# Mutations at the interface of a minibinder and a bAvd-like domain-containing protein

This site on the bAvd-like domain-containing protein posed a mixed chemical problem. Its helices presented aromatic and aliphatic side chains among arginines, lysines and glutamates, so a binder had to cover nonpolar surface while accommodating the charges beside it. All structures and binding outcomes here were computational predictions, not measured results.

Target sequence: MSSDLLIRQKCEEMIAYGYVALRQFPKFEKHVLAAEIRQVMWGILRLIVVCNKRYHKKTTLQELDAELDLLRAQIRISKELGYIDFKKYEHWSKLNNEIGRMVGGWIKAFTGNGK

Starting binder, 94 residues: HDYEEMALEFMQKVMEAVEDYDVEGFEDAVEEHKKEVAEIGEDDMEEKIEALEIELNFLQALKKALEEAGNDEEIIKVISDYIKDIEEFLAKAQ

Backbone model:
């Protein structure tokens, strides 16, 4: 399985788990924090898709890395606000961090090969 | 024909239904999407296969997440039935 396919599959797993976690958010957050989190999660997947299609990947990979950091902060804030318990925070963060490590490897392979 | 974007839009629609515990909305999204996929002709078969493989991976991950959460039996049945349809199609198209 190619590394870019593995990253996409992990991202899809993270999104599915994220939506189950978002069910626990209070109703008033549906159009506020939950909406922002949904947009960030889908944006990460779209950046992975776009990166696979582009010859020049550097800017897209940098954007992808930044969005993964934003999601990490949003997951932590969700726990701090009491919207998700520690177990959900830990697992959702683990999925996001796994994607981040794969993206980091992608960046290193690109820069290490001069591409 | 951007069949990858069609798959992404489908995934977004069904996740909105999951978030809202909207079984009817989930069923409707799946049935509408199946009609769209059925309209893809043999000239676009390679793109159809790629889109369905993306959907399959996503639906399997969603099924697992819902099984762990519990109390989503109706949505899980709809997912399982569509997964079976996709797997049967992909097996024949190989």

Binder helix 1 ran past target Y19, W42 and L45, with acidic side chains paired to target K30, R38, R46 and K53. Binder helix 3 lay along the target from R8 to A16, and two binder loops met target R23. This sequence was the first working design. Mutations always refer to the binder.

## E5L and N57T

With E5L and N57T, the design was about as likely to bind as the start, by the model. In helix 1, L5 gave up the salt bridge to target R46. In helix 3, T57 preserved the asparagine's contact with target Q9 and hydrogen bond to target E12, suggesting that either small polar side chain could serve. Neither mutation was kept.

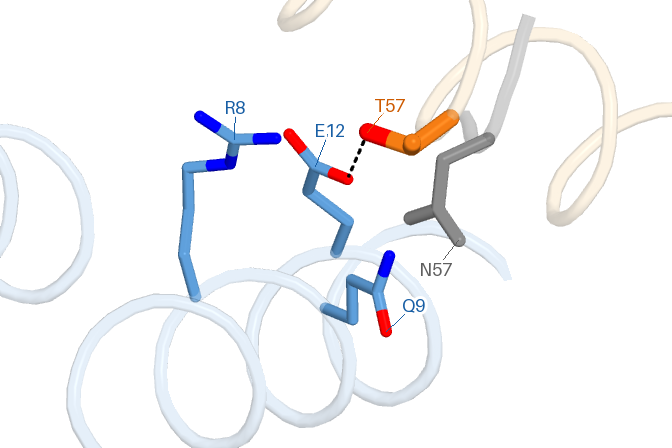
N57T beside target R8, Q9 and E12, with the old side chain gray, the new one orange and target residues blue. Throughout, dashed lines are the polar contacts of just the one model drawn; some don't hold up in repeat predictions, and the text doesn't count them.

## E5Y and D72Q

E5Y with D72Q made binding less likely in the model. Y5 only grazed target V49 and V50, loop residue Q72 hardly reached target R23, and both original salt bridges were gone. Since the previous design had tolerated losing E5, the missing charge at 72 was the stronger suspect.

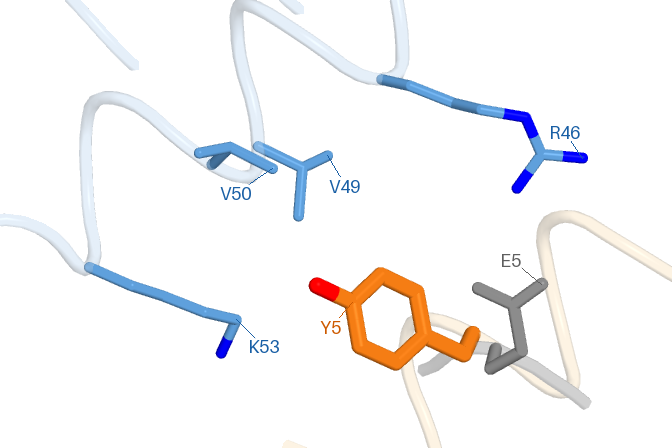
E5Y with target R46, V49, V50 and K53.

## M11V and L62R

The model judged the M11V and L62R design far less likely to bind. M11 had rested on target W42 and L62 on target A16, but the variant could not be placed reliably. A long, charged arginine may have suited that small nonpolar patch poorly, though the valine could also have contributed.

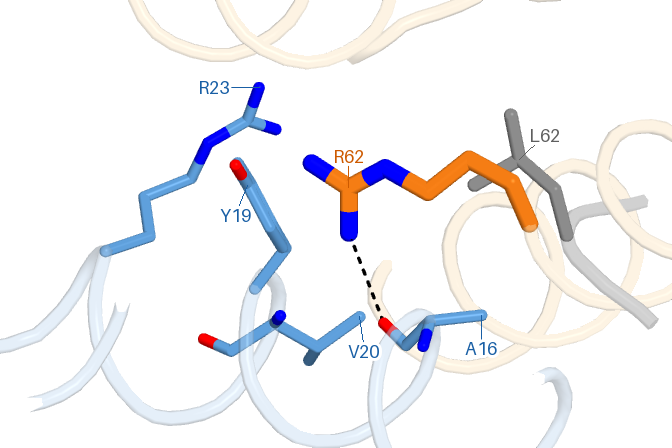
L62R with target A16, Y19, V20 and R23.

## N57Q and L66F

With N57Q and L66F, both in helix 3, predicted binding became far less likely. N57 had hydrogen-bonded to target E12, and L66 had brushed target V20 and R23. Both replacements were larger, so crowding was plausible, but there was no dependable structure to check.

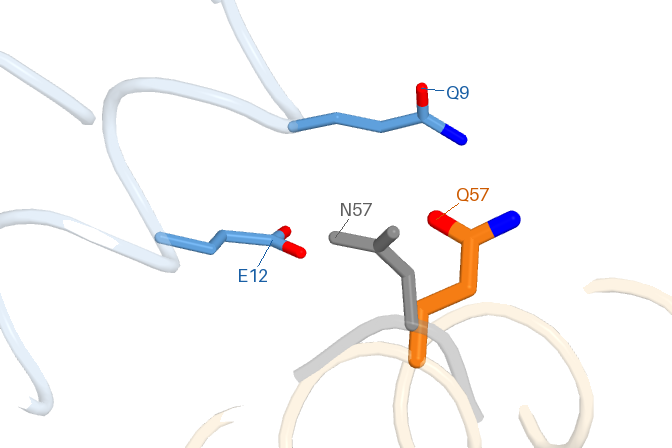
N57Q with target Q9 and E12.

## E5D and D72E

E5D and D72E left the design less likely to bind, by the model. The shorter D5 lost target R46, while the longer E72 still paired with target R23. Target K53 switched partners from binder E4 to D2. Charge was conserved, which suggested that side-chain length mattered, although the contacts offered no clear cause.

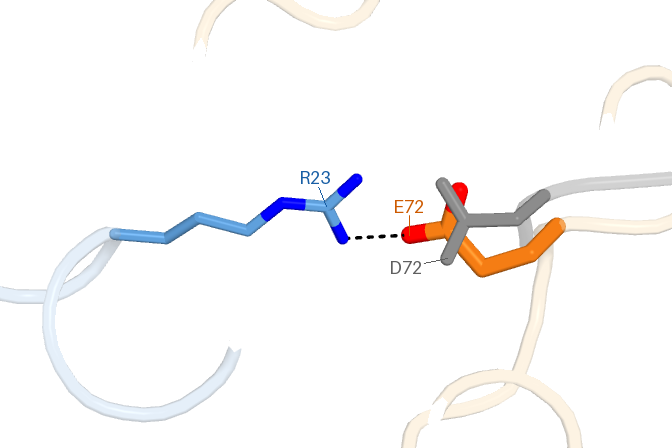
D72E with target R23.

## Q12W and Y21Q

The design carrying Q12W and Y21Q was computed to be less likely to bind. In helix 1, W12 still lay against target W42 but lacked glutamine's hydrogen bond to target R46. In the loop, Q21 lost most of tyrosine's contact with target R23. Either loss could have mattered.

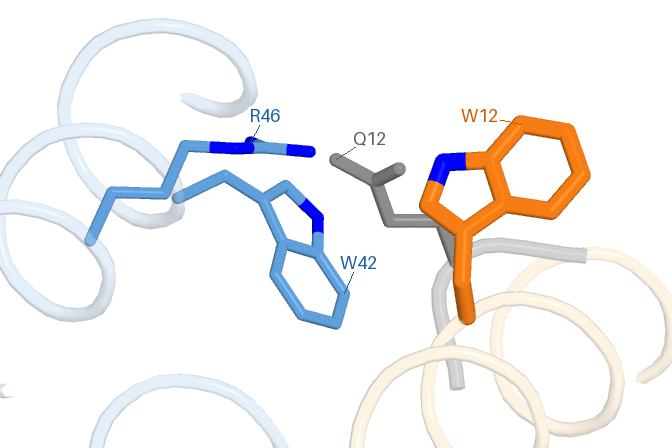
Q12W with target W42 and R46.

## Q12F and D72E

Pairing Q12F with D72E made modelled binding far less likely. F12 stayed on target W42 and E72 held the salt bridge to target R23, but the hydrogen bonds from position 12 to target R46 and from the binder V18 backbone to target R23 disappeared. An aromatic ring seemed a poor substitute for glutamine's polar tip.

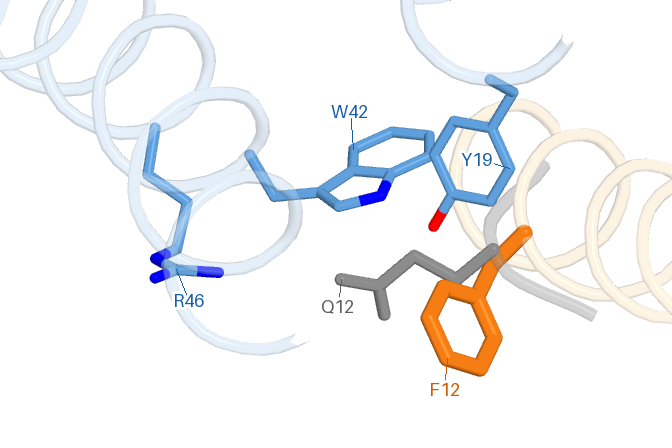
Q12F with target Y19, W42 and R46.

## Q12I and D20W

Q12I and D20W gave a design far less likely to bind, by the model. I12 touched target W42, but target R46 lost both its hydrogen bond from position 12 and its salt bridge from binder E5. W20 leaned on target K30 where aspartate had paired with its charge. Stripping partners from two basic residues probably carried a cost.

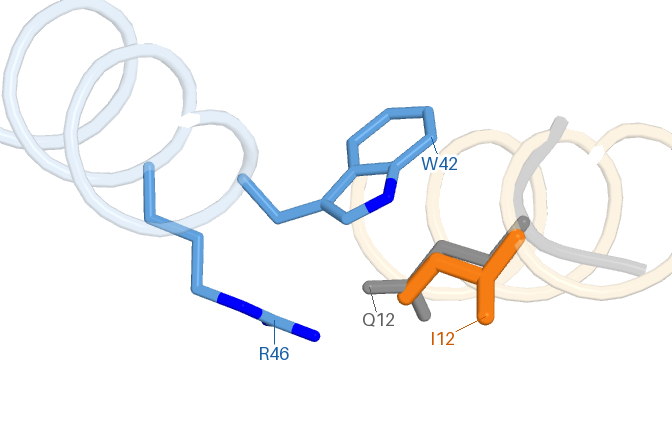
Q12I with target W42 and R46.

## E4Q and Y21E

With E4Q and Y21E, the predicted likelihood of binding hardly moved. Q4 drew away from target V49 and K53, while binder D2 took over the K53 salt bridge, perhaps compensating. E21 made little contact with target R23, and the binder V18 backbone bond to that arginine was lost, so neither interaction appeared essential. The working design stayed unchanged.

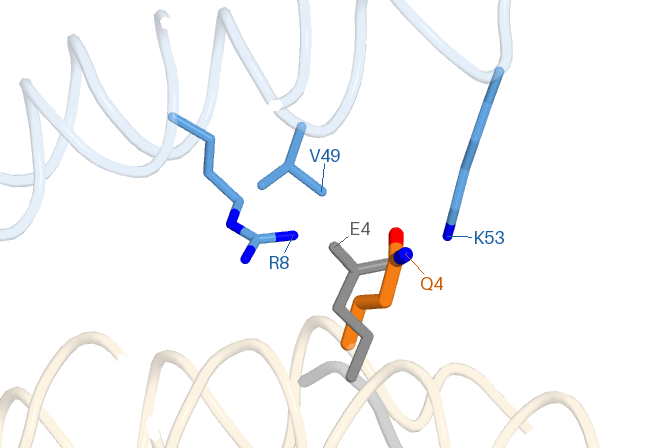
E4Q with target R8, V49 and K53.

## M15W and Y21W

With M15W and Y21W, binding was less likely according to the model. In helix 1, M15 had contacted target Y19 and W42; tryptophan also reached target I15, L22, R38 and M41. W21 remained on target R23, though the binder V18 backbone bond was lost. The broader contact brought no net benefit, possibly because the bulky ring shifted the helix.

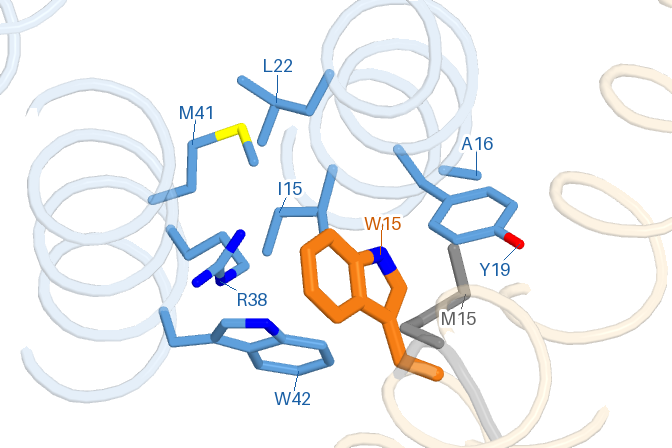
M15W with target I15, A16, Y19, L22, R38, M41 and W42.

## M15I and E19Q

M15I and E19Q made the design far less likely to bind in the model, and no trustworthy arrangement emerged. A stiff, branched side chain had replaced the flexible methionine facing target Y19 and W42, and position 19 had lost the charge that paired with target R38. Their effects could not be separated.

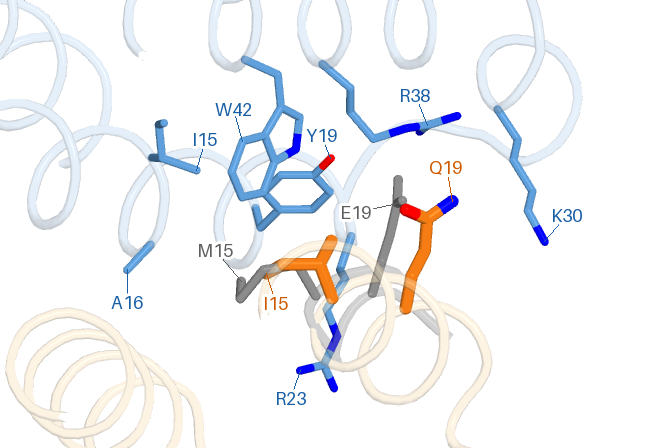
E19Q and M15I with target I15, A16, Y19, R23, K30, R38 and W42.

## E19D and L62F

By the model, E19D with L62F was far less likely to bind. D19 left target R38, paired with target K30 and touched target Y19. F62 spread from target A16 onto Y19 and V20. The shorter acid or the larger ring may have disturbed how the helices sat, but the contacts did not settle it.

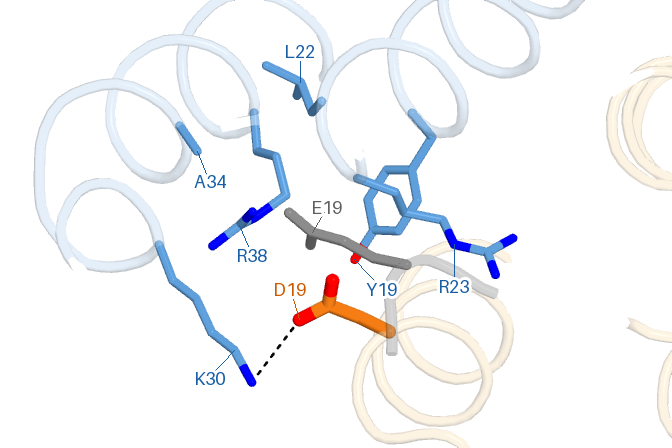
E19D with target Y19, L22, R23, K30, A34 and R38.

## N57R and D72W

After N57R and D72W, computed binding was far less likely. The new contacts were unknown because the binder's placement was uncertain. Tryptophan could not reproduce the D72 salt bridge to target R23, and arginine may have been too long for the space beside target Q9 and E12.

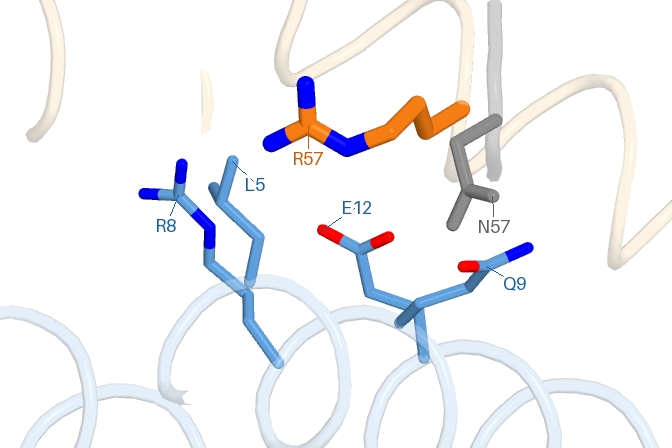
N57R with target L5, R8, Q9 and E12.

## V18L and L66Y

The V18L and L66Y design was far less likely to bind, by the model, which found no convincing complex. V18 had bonded to target R23 through its backbone, and L66 had lightly touched target V20 and R23. Enlarging both may have overfilled the region around that arginine.

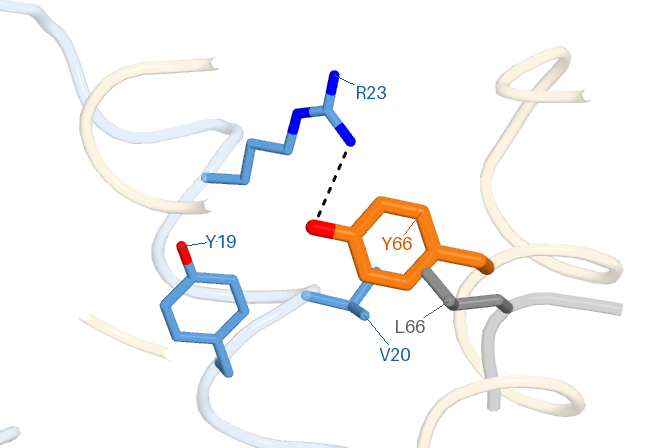
L66Y with target Y19, V20 and R23.

## M11A and E19L

M11A and E19L made the design far more likely to bind, by the model. The small A11 still touched target W42, as methionine had. L19 gave up the salt bridge to target R38 and nestled among target Y19, L22, R23, K30 and R38. Binder E16 gained a hydrogen bond to target Y19 and contact with R38.

Arginine and lysine have hydrocarbon stems, which together with tyrosine and leucine plausibly formed a nonpolar pocket for L19. Alanine may also have let helix 1 settle closer, but neither mutation was tested alone. Both were carried into the new working design.

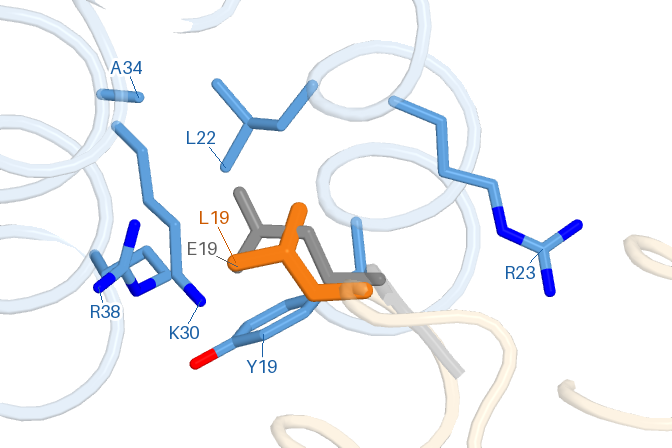
E19L with target Y19, L22, R23, K30, A34 and R38.

## L8I and M15G

Adding L8I and M15G made predicted binding more likely. In helix 1, L8 had rested on target L45, whereas I8 also reached target W42 and R46. G15 surrendered methionine's packing against target A16, Y19 and W42, only skimming Y19. Binder F58 gained contact with target I15, and binder N57 gained hydrogen bonds to target E12 and the Q9 backbone, while binder E4 lost a salt bridge to target R8.

Removing bulk may have let helix 3 fit more snugly, or isoleucine's wider contact may have outweighed glycine's usual cost in a helix. This became the working design.

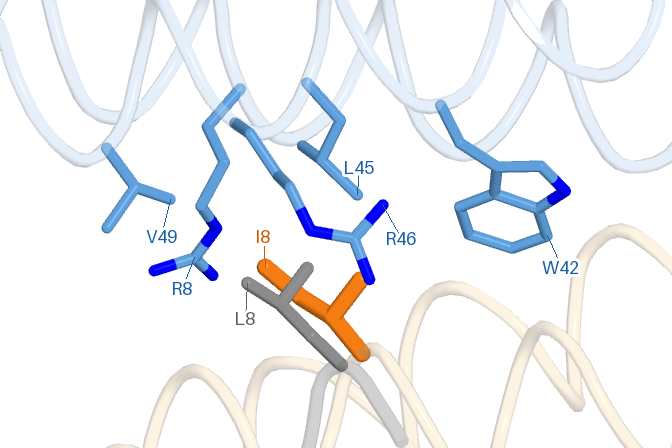
L8I with target R8, W42, L45, R46 and V49.

## Y21F and I79L

Y21F and I79L left modelled binding about as likely as for the working design. F21 lay on target R23 as tyrosine had, suggesting that the hydroxyl added little. Position 79, in helix 4, made no lasting target contact with either side chain. Neither mutation was kept.

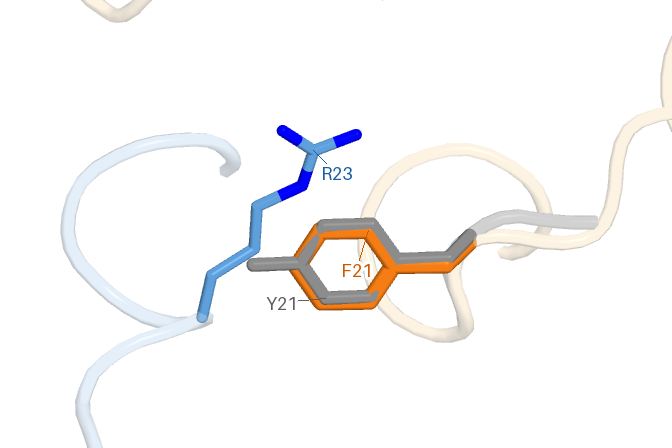
Y21F with target R23.

## E4K and Y21R

With E4K and Y21R, the model found binding about equally likely. K4 retained contact with target V49 but replaced the salt bridge to target K53 with a nearby positive charge. R21 lay against target R23 despite their like charges. Water may have screened the repulsion at these positions. The working design was retained.

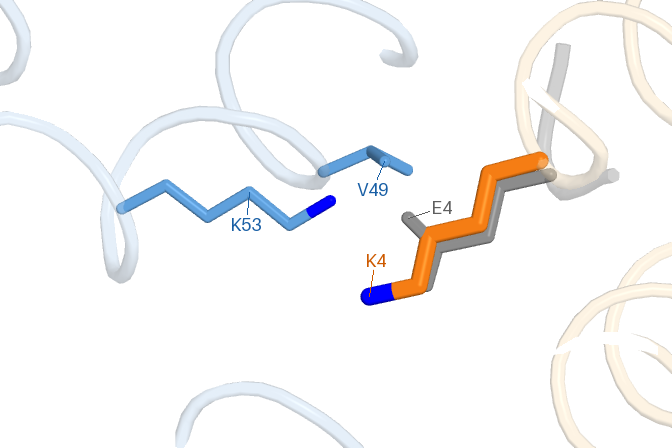
E4K with target V49 and K53.

## G15I and A65D

G15I with A65D was far less likely to bind, by the model, and could not be placed with confidence. Isoleucine restored bulk near target Y19, while aspartate put a charge in helix 3 where alanine had touched the nonpolar target V20. Crowding, burial of that charge, or both could have been responsible.

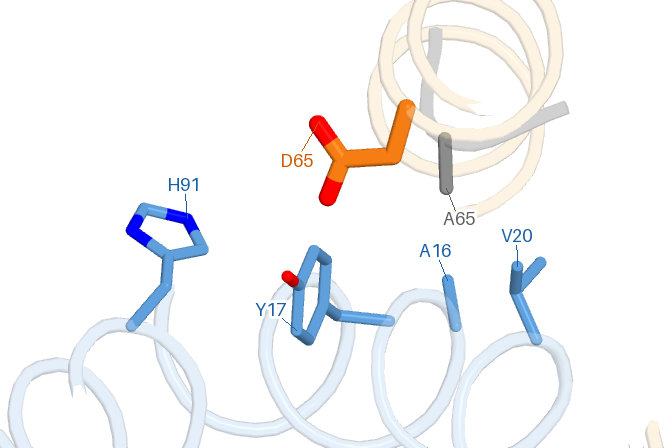
A65D, with the variant laid onto the earlier design's pose, beside target A16, Y17, V20 and H91.

## L8I, M11A, M15G and E19L together

The best design in the series carried L8I, M11A, M15G and E19L. By the model, it was far more likely to bind than the start, and its interface was predicted with confidence.

Final sequence: HDYEEMAIEFAQKVGEAVLDYDVEGFEDAVEEHKKEVAEIGEDDMEEKIEALEIELNFLQALKKALEEAGNDEEIIKVISDYIKDIEEFLAKAQ

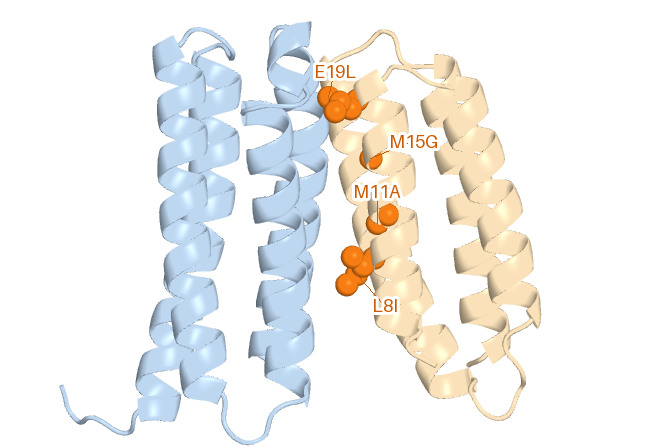
The whole final complex, with the target pale blue, the binder pale orange and the side chains that differ from the start as orange spheres.

## What the predictions favored for this target

On binder helix 1, the predictions favored leucine at 19 among target Y19, L22, R23 and R38, isoleucine at 8 against target W42, L45 and R46, and very small residues at 11 and 15. On helix 3, binder F58, L62, A65 and L66 covered the nonpolar surface formed by target I15, A16, V20 and W42.

The favored polar residues were binder Q12 for target R46, a small hydrogen-bonding side chain at 57 for target E12, and aspartate at 72 for target R23. Binder E16 and D20 paired with target R38 and K30. Positions 4 and 21 tolerated varied chemistry, and the salt bridge from position 5 appeared dispensable.

The predictions disfavored designs with tryptophan or isoleucine at 15, hydrophobic replacements at 12, larger side chains at 18, 57, 62 or 66, charges at 62 or 65, or any tested replacement of D72. Because every mutation came with a partner, these preferences for single positions remained inferences.